A two-helix minibinder against a Streptomyces DUF2785 domain-containing protein

The surface we are covering is mostly helical, with a nonpolar stretch along its middle, a pair of tryptophans in the loops at one end, and charged side chains scattered around the margins. It belongs to our target, a DUF2785 domain-containing protein from Streptomyces. Nothing here is measured at the bench: structures and binding effects alike are computational predictions.

Here is the target: MTAALVDWPSLAADGFPYPAHIPASRLVDELAVALVSRDPEVRDDGAYAAATHWIRKGRLDAVLEELGDSAAGRFSHREVQARTFAPLILSAVLTRAAAVPGLVPQEAAERWHAAFSAWYPQERDTRGWDDSLGWLHAVAHGADAVAAFAKVLPHPGATSGQPRILQLHVSVFSLTGRHPAHTQFEQA

And here is the starting binder: MTREELLEFVRQEARKIVESYKEMYEEAKRSGAENAEEAWRRFRESEERNAEVLEVIREILAELLS

The predicted pose of the binder on its target:
Amino acid sequence: MTAALVDWPSLAADGFPYPAHIPASRLVDELAVALVSRDPEVRDDGAYAAATHWIRKGRLDAVLEELGDSAAGRFSHREVQARTFAPLILSAVLTRAAAVPGLVPQEAAERWHAAFSAWYPQERDTRGWDDSLGWLHAVAHGADAVAAFAKVLPHPGATSGQPRILQLHVSVFSLTGRHPAHTQFEQA
Amino acid sequence: MTREELLEFVRQEARKIVESYKEMYEEAKRSGAENAEEAWRRFRESEERNAEVLEVIREILAELLS
């Protein structure tokens, strides 16, 4: 037993009831501890699942900015599981922010984007699974975050570096044997 | 192909890799702990190809961030 106010595996077994007796800002702290846990039942099955459930239901609207800041701070964490689960929390926060205008200031999303962008291209641990840590999936979790940022932040309409993107797209096709239905990209 | 279409394509390719890992693990779990390690070892033996695909996906995503 930790000194934690939440027993994450038990909460998951009960279907993630919202702990209304815990102040929301304190729950952010409890989530931050659990989301760095080396135990996947605590981190993945518990805290991550609970956070996304509560965020989607609007139960954490008052602390979305705090949640995003906490997640963005974990991109520099020593532990790989803390880094690879941070984009999942950001994705959930940003998706909620896109659905309910005004919950998150644009400047908060911009600073999270800056932190994510500084980390994601340089993350060297791309494992999907570890025998002690469970699921990691930095690349896939980051892909979800990129899509979530696009919902909230404006970005340019033009694709600079088209020849590089075409070359990269061809490489994915060569390696997987799969090609998007849209063929116009190849002509560029 | 639009930026959105490319993003969705590479997201789905990454998702397929995640689902493949999950399927191998769940199958091995039904067979026992030693089989979980055997299933994971076999997937890791193809790791060089998956690592190449994942790195290209990340490069595309990094480009789309900017």

The binder has 66 residues in two helices, so any residue you hear numbered above 100 is the target's. Each candidate is made from the best design so far, which I call the reference, and is compared with it.

We begin with Y25E+L61K+A62F+E63Y. Against the reference, this variant is predicted to lose heavily on affinity. No reliable bound arrangement emerges, so we can only ask what is disturbed. In the reference, Tyr25 rests on the target's Trp129 and Trp135. On the second helix, Leu61 sits against Tyr120, Ala143 and Val146, Ala62 meets Pro121, and Glu63 pairs with Arg164. Putting charges into nonpolar contacts could be costly, but we cannot single out a mutation.

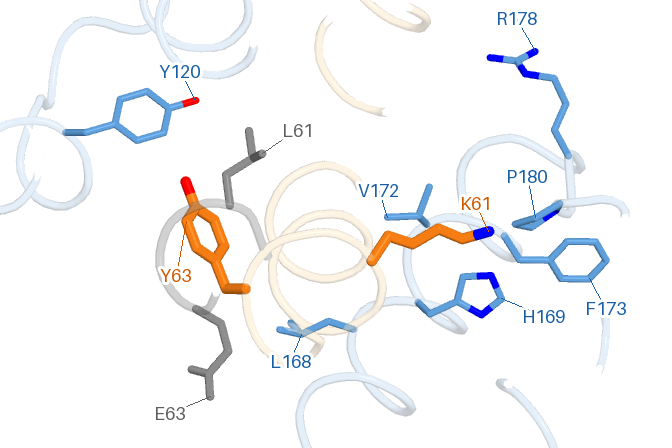
E63Y and L61K are overlaid on the reference pose near target Tyr120, Leu168 and His169, with old side chains gray, new ones orange and target residues blue. In every panel, a dashed line is a polar contact in that particular model; the text follows the consensus of the predictions, so the two can differ.

Next is L6Q+A62V. There is reason to expect that this pair makes binding stronger. On the first helix, Leu6 lies against the target's His169, whereas Gln6 turns to Gly161 and Ile165, and nearby Phe9 shifts from Val172 toward Ile165 and Leu168. Val62 keeps the Pro121 contact with a larger nonpolar side chain. Either change might improve the fit, and both go into the new reference.

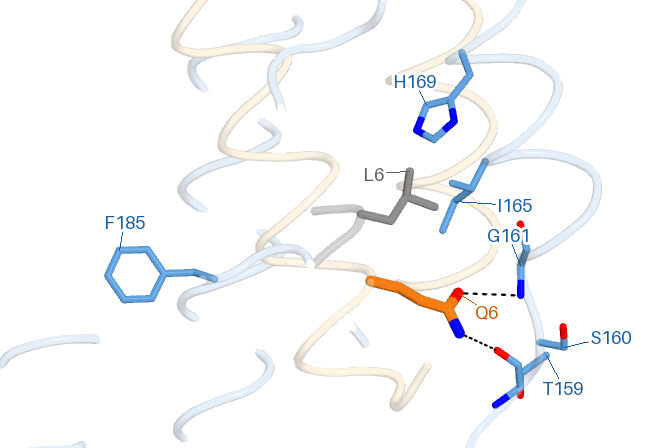
L6Q is shown with target Ser160, Gly161, Ile165 and His169.

Judged against that reference, A14I+Y21F+E47K+S66H is predicted to confer greatly diminished binding. Ile14 still meets the target's Ala140, but with more bulk, and the binder shifts. Phe21 keeps Trp135 and His137 while losing Gly128, and Lys47 gives up the hydrogen bond that glutamate makes to the Gly128 backbone. Position 66 makes no lasting contact either way. Crowding and a loosened hold on the loop are both plausible causes.

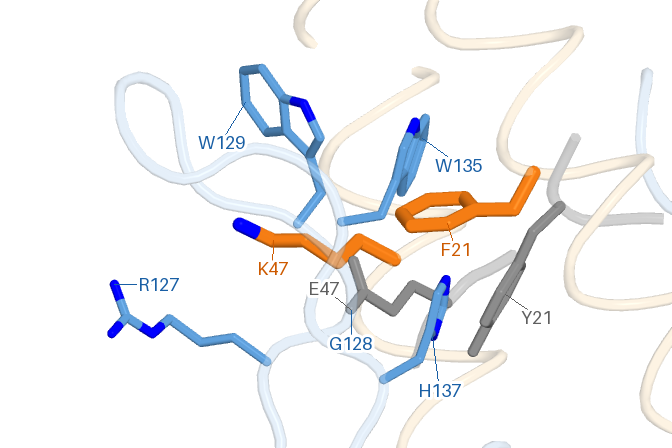
Y21F and E47K are shown with target Gly128, Trp129, Trp135 and His137.

The M1Q+A14M+R58T+S66F variant is predicted to lose badly on affinity, and the model cannot place it with confidence. Met1 only grazes the target and Ser66 has no stable contact, so I suspect the other mutations. Methionine adds bulk opposite Ala140. Threonine is probably too short to replace Arg58, which lies along Tyr120 and Val139 and hydrogen bonds to the backbone of Tyr120 and Glu123.

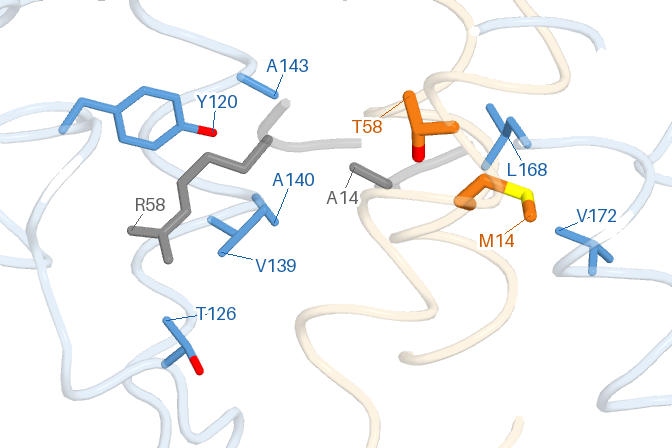
R58T and A14M are overlaid on the reference pose near target Tyr120, Val139 and Ala140.

There is reason to expect that V53T+L61R makes binding much weaker. Again we have no dependable pose. In the reference, Val53 nestles against the target's Ser171, Val172 and Leu175, and Leu61 against Tyr120, Ala143 and Val146. Both mutations bring polar groups into largely greasy surroundings, where they would probably shed water without finding replacement partners.

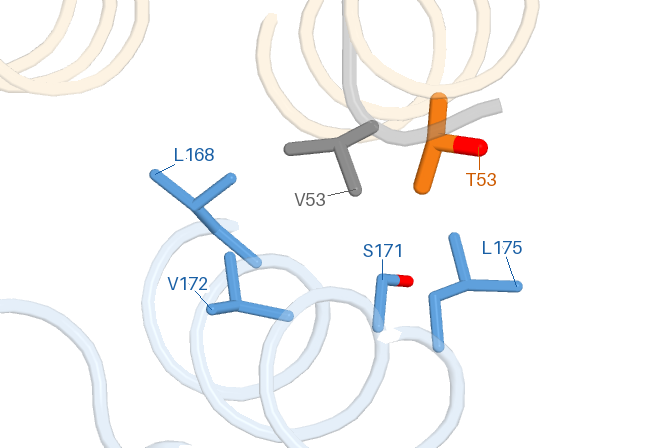
V53T is overlaid on the reference pose near target Ser171, Val172 and Leu175.

Now take A14R alone. Judged against the reference, it confers greatly diminished predicted binding. Arg14 keeps the Ala140 contact, reaches Ala143 and forms a salt bridge with the target's Asp144. But the binder's Arg11 loses its own hold on Ala143 and Asp144, so the bridge merely changes hands. Since isoleucine and methionine here also appear in poor candidates, I infer that this position has little spare room.

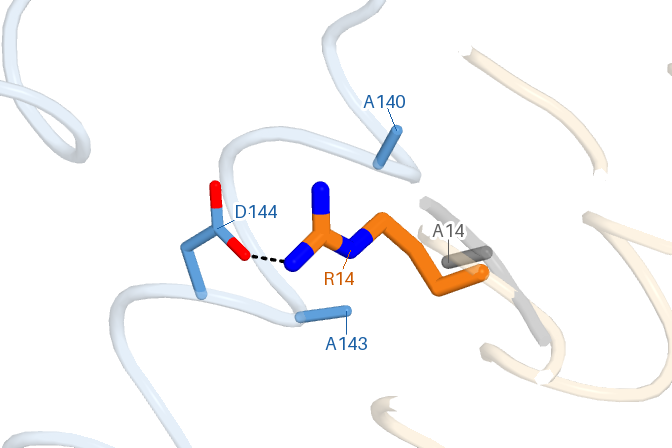
A14R is shown with target Ala140, Ala143 and Asp144.

Against the reference, the K22L+E63I variant roughly ties on predicted affinity. Leu22 only brushes the target's Trp135, where lysine packs properly. Ile63 trades the Arg164 salt bridge for nonpolar contact with Ile165, and the pose moves. That bridge seems replaceable, at least in this combination. We keep the reference.

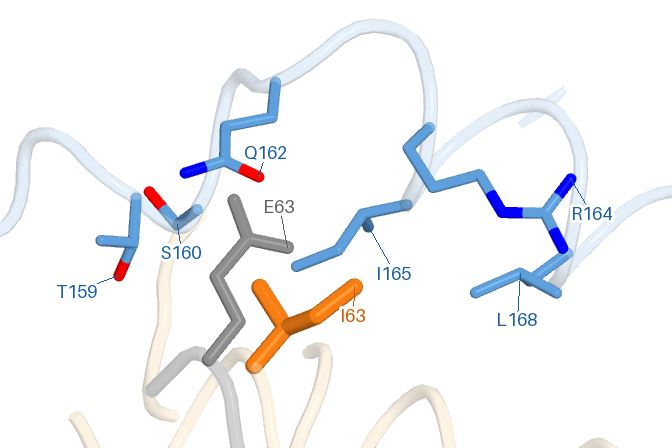
E63I is shown with target Arg164, Ile165 and Leu168.

There is reason to expect that Q6S makes binding neither stronger nor weaker. Serine leaves the target's Gly161 and Ile165 and hydrogen bonds to His169. As the binder shifts, Met1 picks up Ser160 and Pro180, while Phe9 lets go of Ile165 and Leu168. The gains and losses apparently balance, and Gln6 stays.

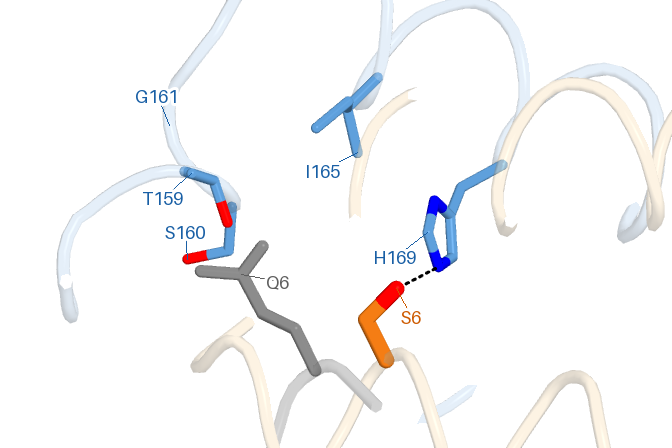
Q6S is shown with target Gly161, Ile165 and His169.

Judged against the reference, Y21D is predicted to confer improved binding. Tyr21 spreads over the target's Gly128, Trp135 and His137. Aspartate gives up Gly128, keeps Trp135 and makes a hydrogen bond to His137. The binder's Glu47 also gains a hydrogen bond to the Trp129 backbone. A short acceptor seems to suit this histidine better than an aromatic ring does, and Asp21 joins the reference.

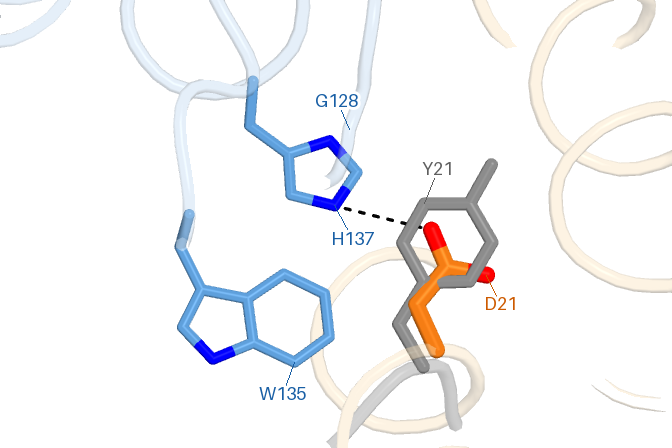
Y21D is shown with target Gly128, Trp135 and His137.

The V53L+R58W+V62F+E63Y variant loses by a wide margin on predicted affinity. Trp58 touches a broad patch of the target, from Tyr120 to Thr126 along with Val139, but forfeits arginine's backbone hydrogen bonds. Leu53 moves from Val172 and Leu175 to Phe173, Phe62 stays on Pro121, and Tyr63 loses Arg164. The whole binder is displaced, which suggests that the added bulk does not make up for the polar anchors.

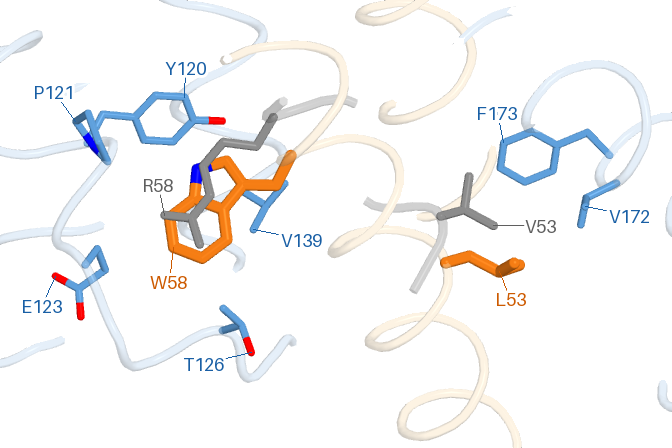
R58W and V53L are shown with target Tyr120, Glu123, Val139, Val172 and Phe173.

There is reason to expect that L61P makes binding far weaker. No trustworthy complex is found. Proline removes the leucine that reaches the target's Tyr120, Ala143 and Val146, and it lacks the backbone NH that a helix needs. This single mutation is enough, though we cannot separate lost packing from a distorted helix.

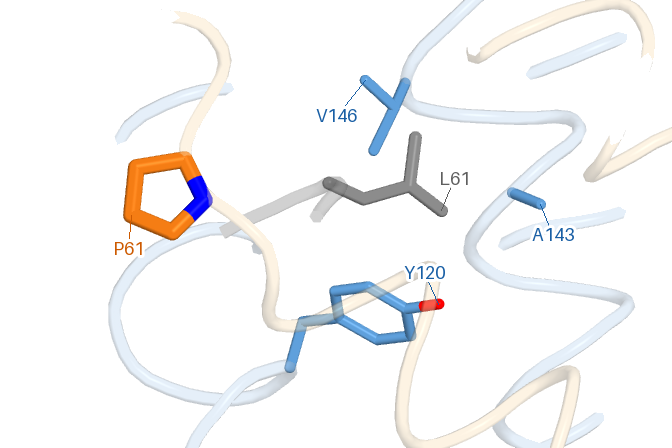
L61P is overlaid on the reference pose near target Tyr120, Ala143 and Val146.

Judged against the reference, R3E+Y25L+F43M+E63R confers diminished predicted binding. Glu3 drops arginine's contact with the target's His155. Leu25 still meets both tryptophans, but Met43 only skims Trp129, where phenylalanine covers Trp129 and Trp135. Arg63 retains a backbone hydrogen bond to Arg164, yet replaces a salt bridge with like charges. The pose shifts, and the cost may be spread over several sites.

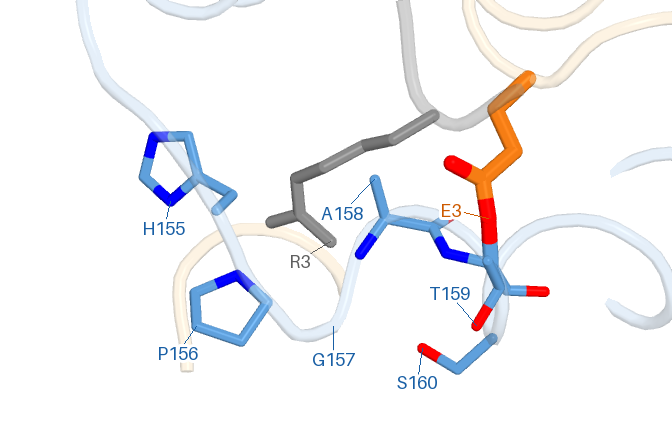
R3E is shown with target His155 and the loop running to Ser160.

Against the reference, the Y25H+I60V variant is predicted to come out about level on affinity. Histidine keeps the contacts with the target's Trp129 and Trp135, as a flat ring plausibly would. Valine, shorter than isoleucine, draws back from Arg164 and Leu168. Neither mutation is adopted from this candidate.

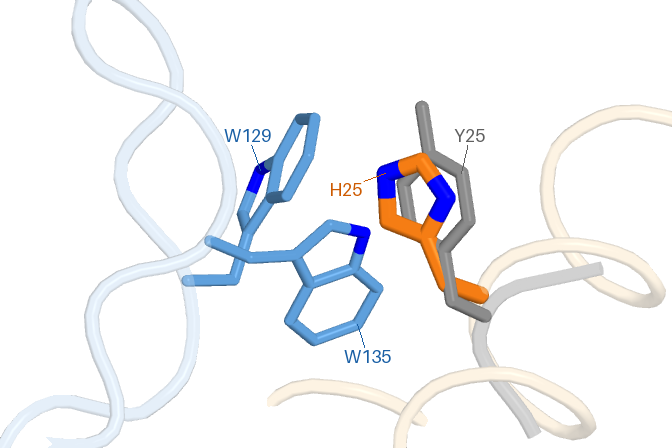
Y25H is shown with target Trp129 and Trp135.

There is reason to expect that E55L leaves binding about as strong as before. Glu55 only just reaches the target's Thr126 and Val139, and leucine settles against Thr126. A nonpolar contact with this small polar residue seems to be worth little, so we keep glutamate.

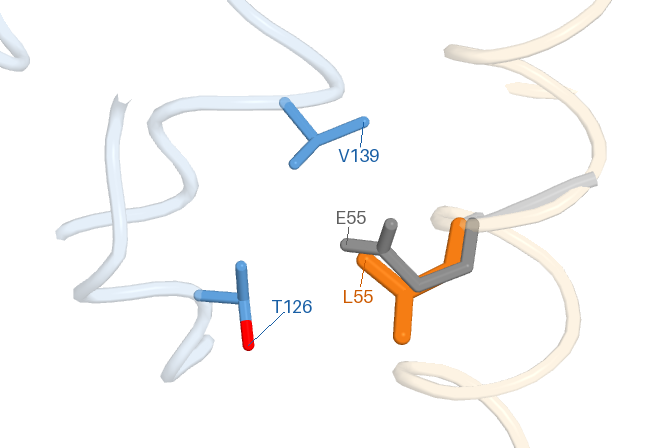
E55L is shown with target Thr126 and Val139.

Judged against the reference, L7I+V10L+K16R+Y25H is predicted to confer improved binding. Ile7 keeps the target's Val146 and adds Ala147. Val10 hardly reaches Ile165 and Leu168, whereas the longer Leu10 rests on His169. His25 stays with the tryptophans. Arg16 lies against Arg178, a like-charge approach that does not obviously explain a gain. Better filling along the first helix is my guess, but no mutation is isolated, and all four enter the reference.

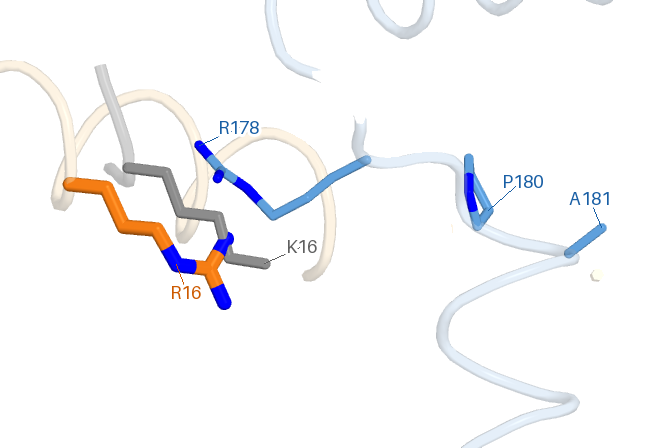
K16R is shown with target Arg178, Pro180 and Ala181.

The L10R+R11W+F43I+L61Y variant is predicted to lose heavily on affinity, with no credible pose to inspect. Arginine brings a charge to the leucine site beside the target's His169. Trp11 cannot form the Asp144 salt bridge, Ile43 removes a ring from the tryptophan pair, and Tyr61 may be too large for the space by Ala143 and Val146. Any of these could contribute.

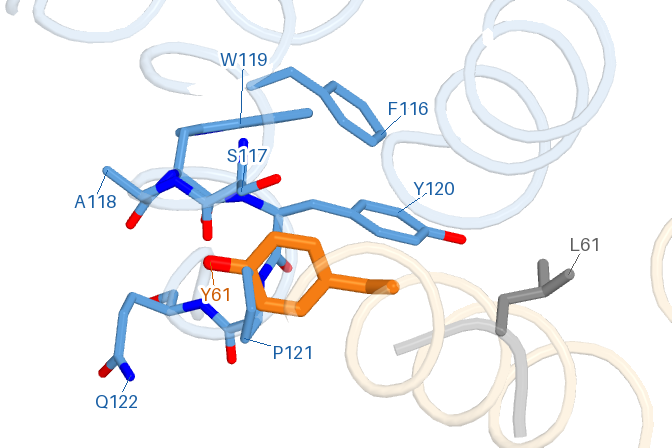
L61Y is overlaid on the reference pose near target Phe116, Ser117 and Tyr120.

So our best design carries L6Q+L7I+V10L+K16R+Y21D+Y25H+A62V. It is predicted to bind far better than the start, and its interface is modelled with confidence.

Here is its sequence: MTREEQIEFLRQEARRIVESDKEMHEEAKRSGAENAEEAWRRFRESEERNAEVLEVIREILVELLS

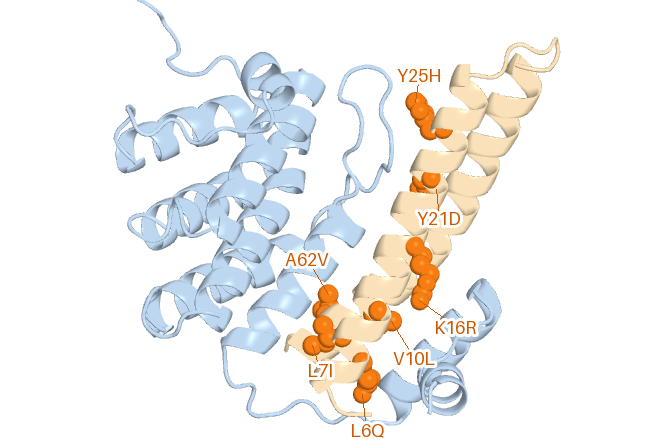
The final complex has the target in pale blue and the binder in pale orange, with side chains that differ from the start as orange spheres.

What does this target want? The predictions favor a closely fitted nonpolar center: leucine at binder position 61 against Ala143 and Val146, alanine at 14 opposite Ala140, and medium aliphatic side chains at 7, 10, 53 and 62. At the tryptophan end, they favor aspartate at 21 for His137, with phenylalanine at 43 and a ring at 25 against Trp129 and Trp135. The best design also keeps Arg11 on Asp144, and Arg58 and Glu47 on the target's backbone, although those binder residues are only ever changed alongside others. Positions 6 and 55 allow some variety, and 63 tolerates isoleucine in one combination.

The predictions argue against bulk at 14 and proline at 61 most directly. With less certainty, they also argue against charged or aromatic side chains at 61, and against trading a well-placed polar anchor for a larger patch of contact.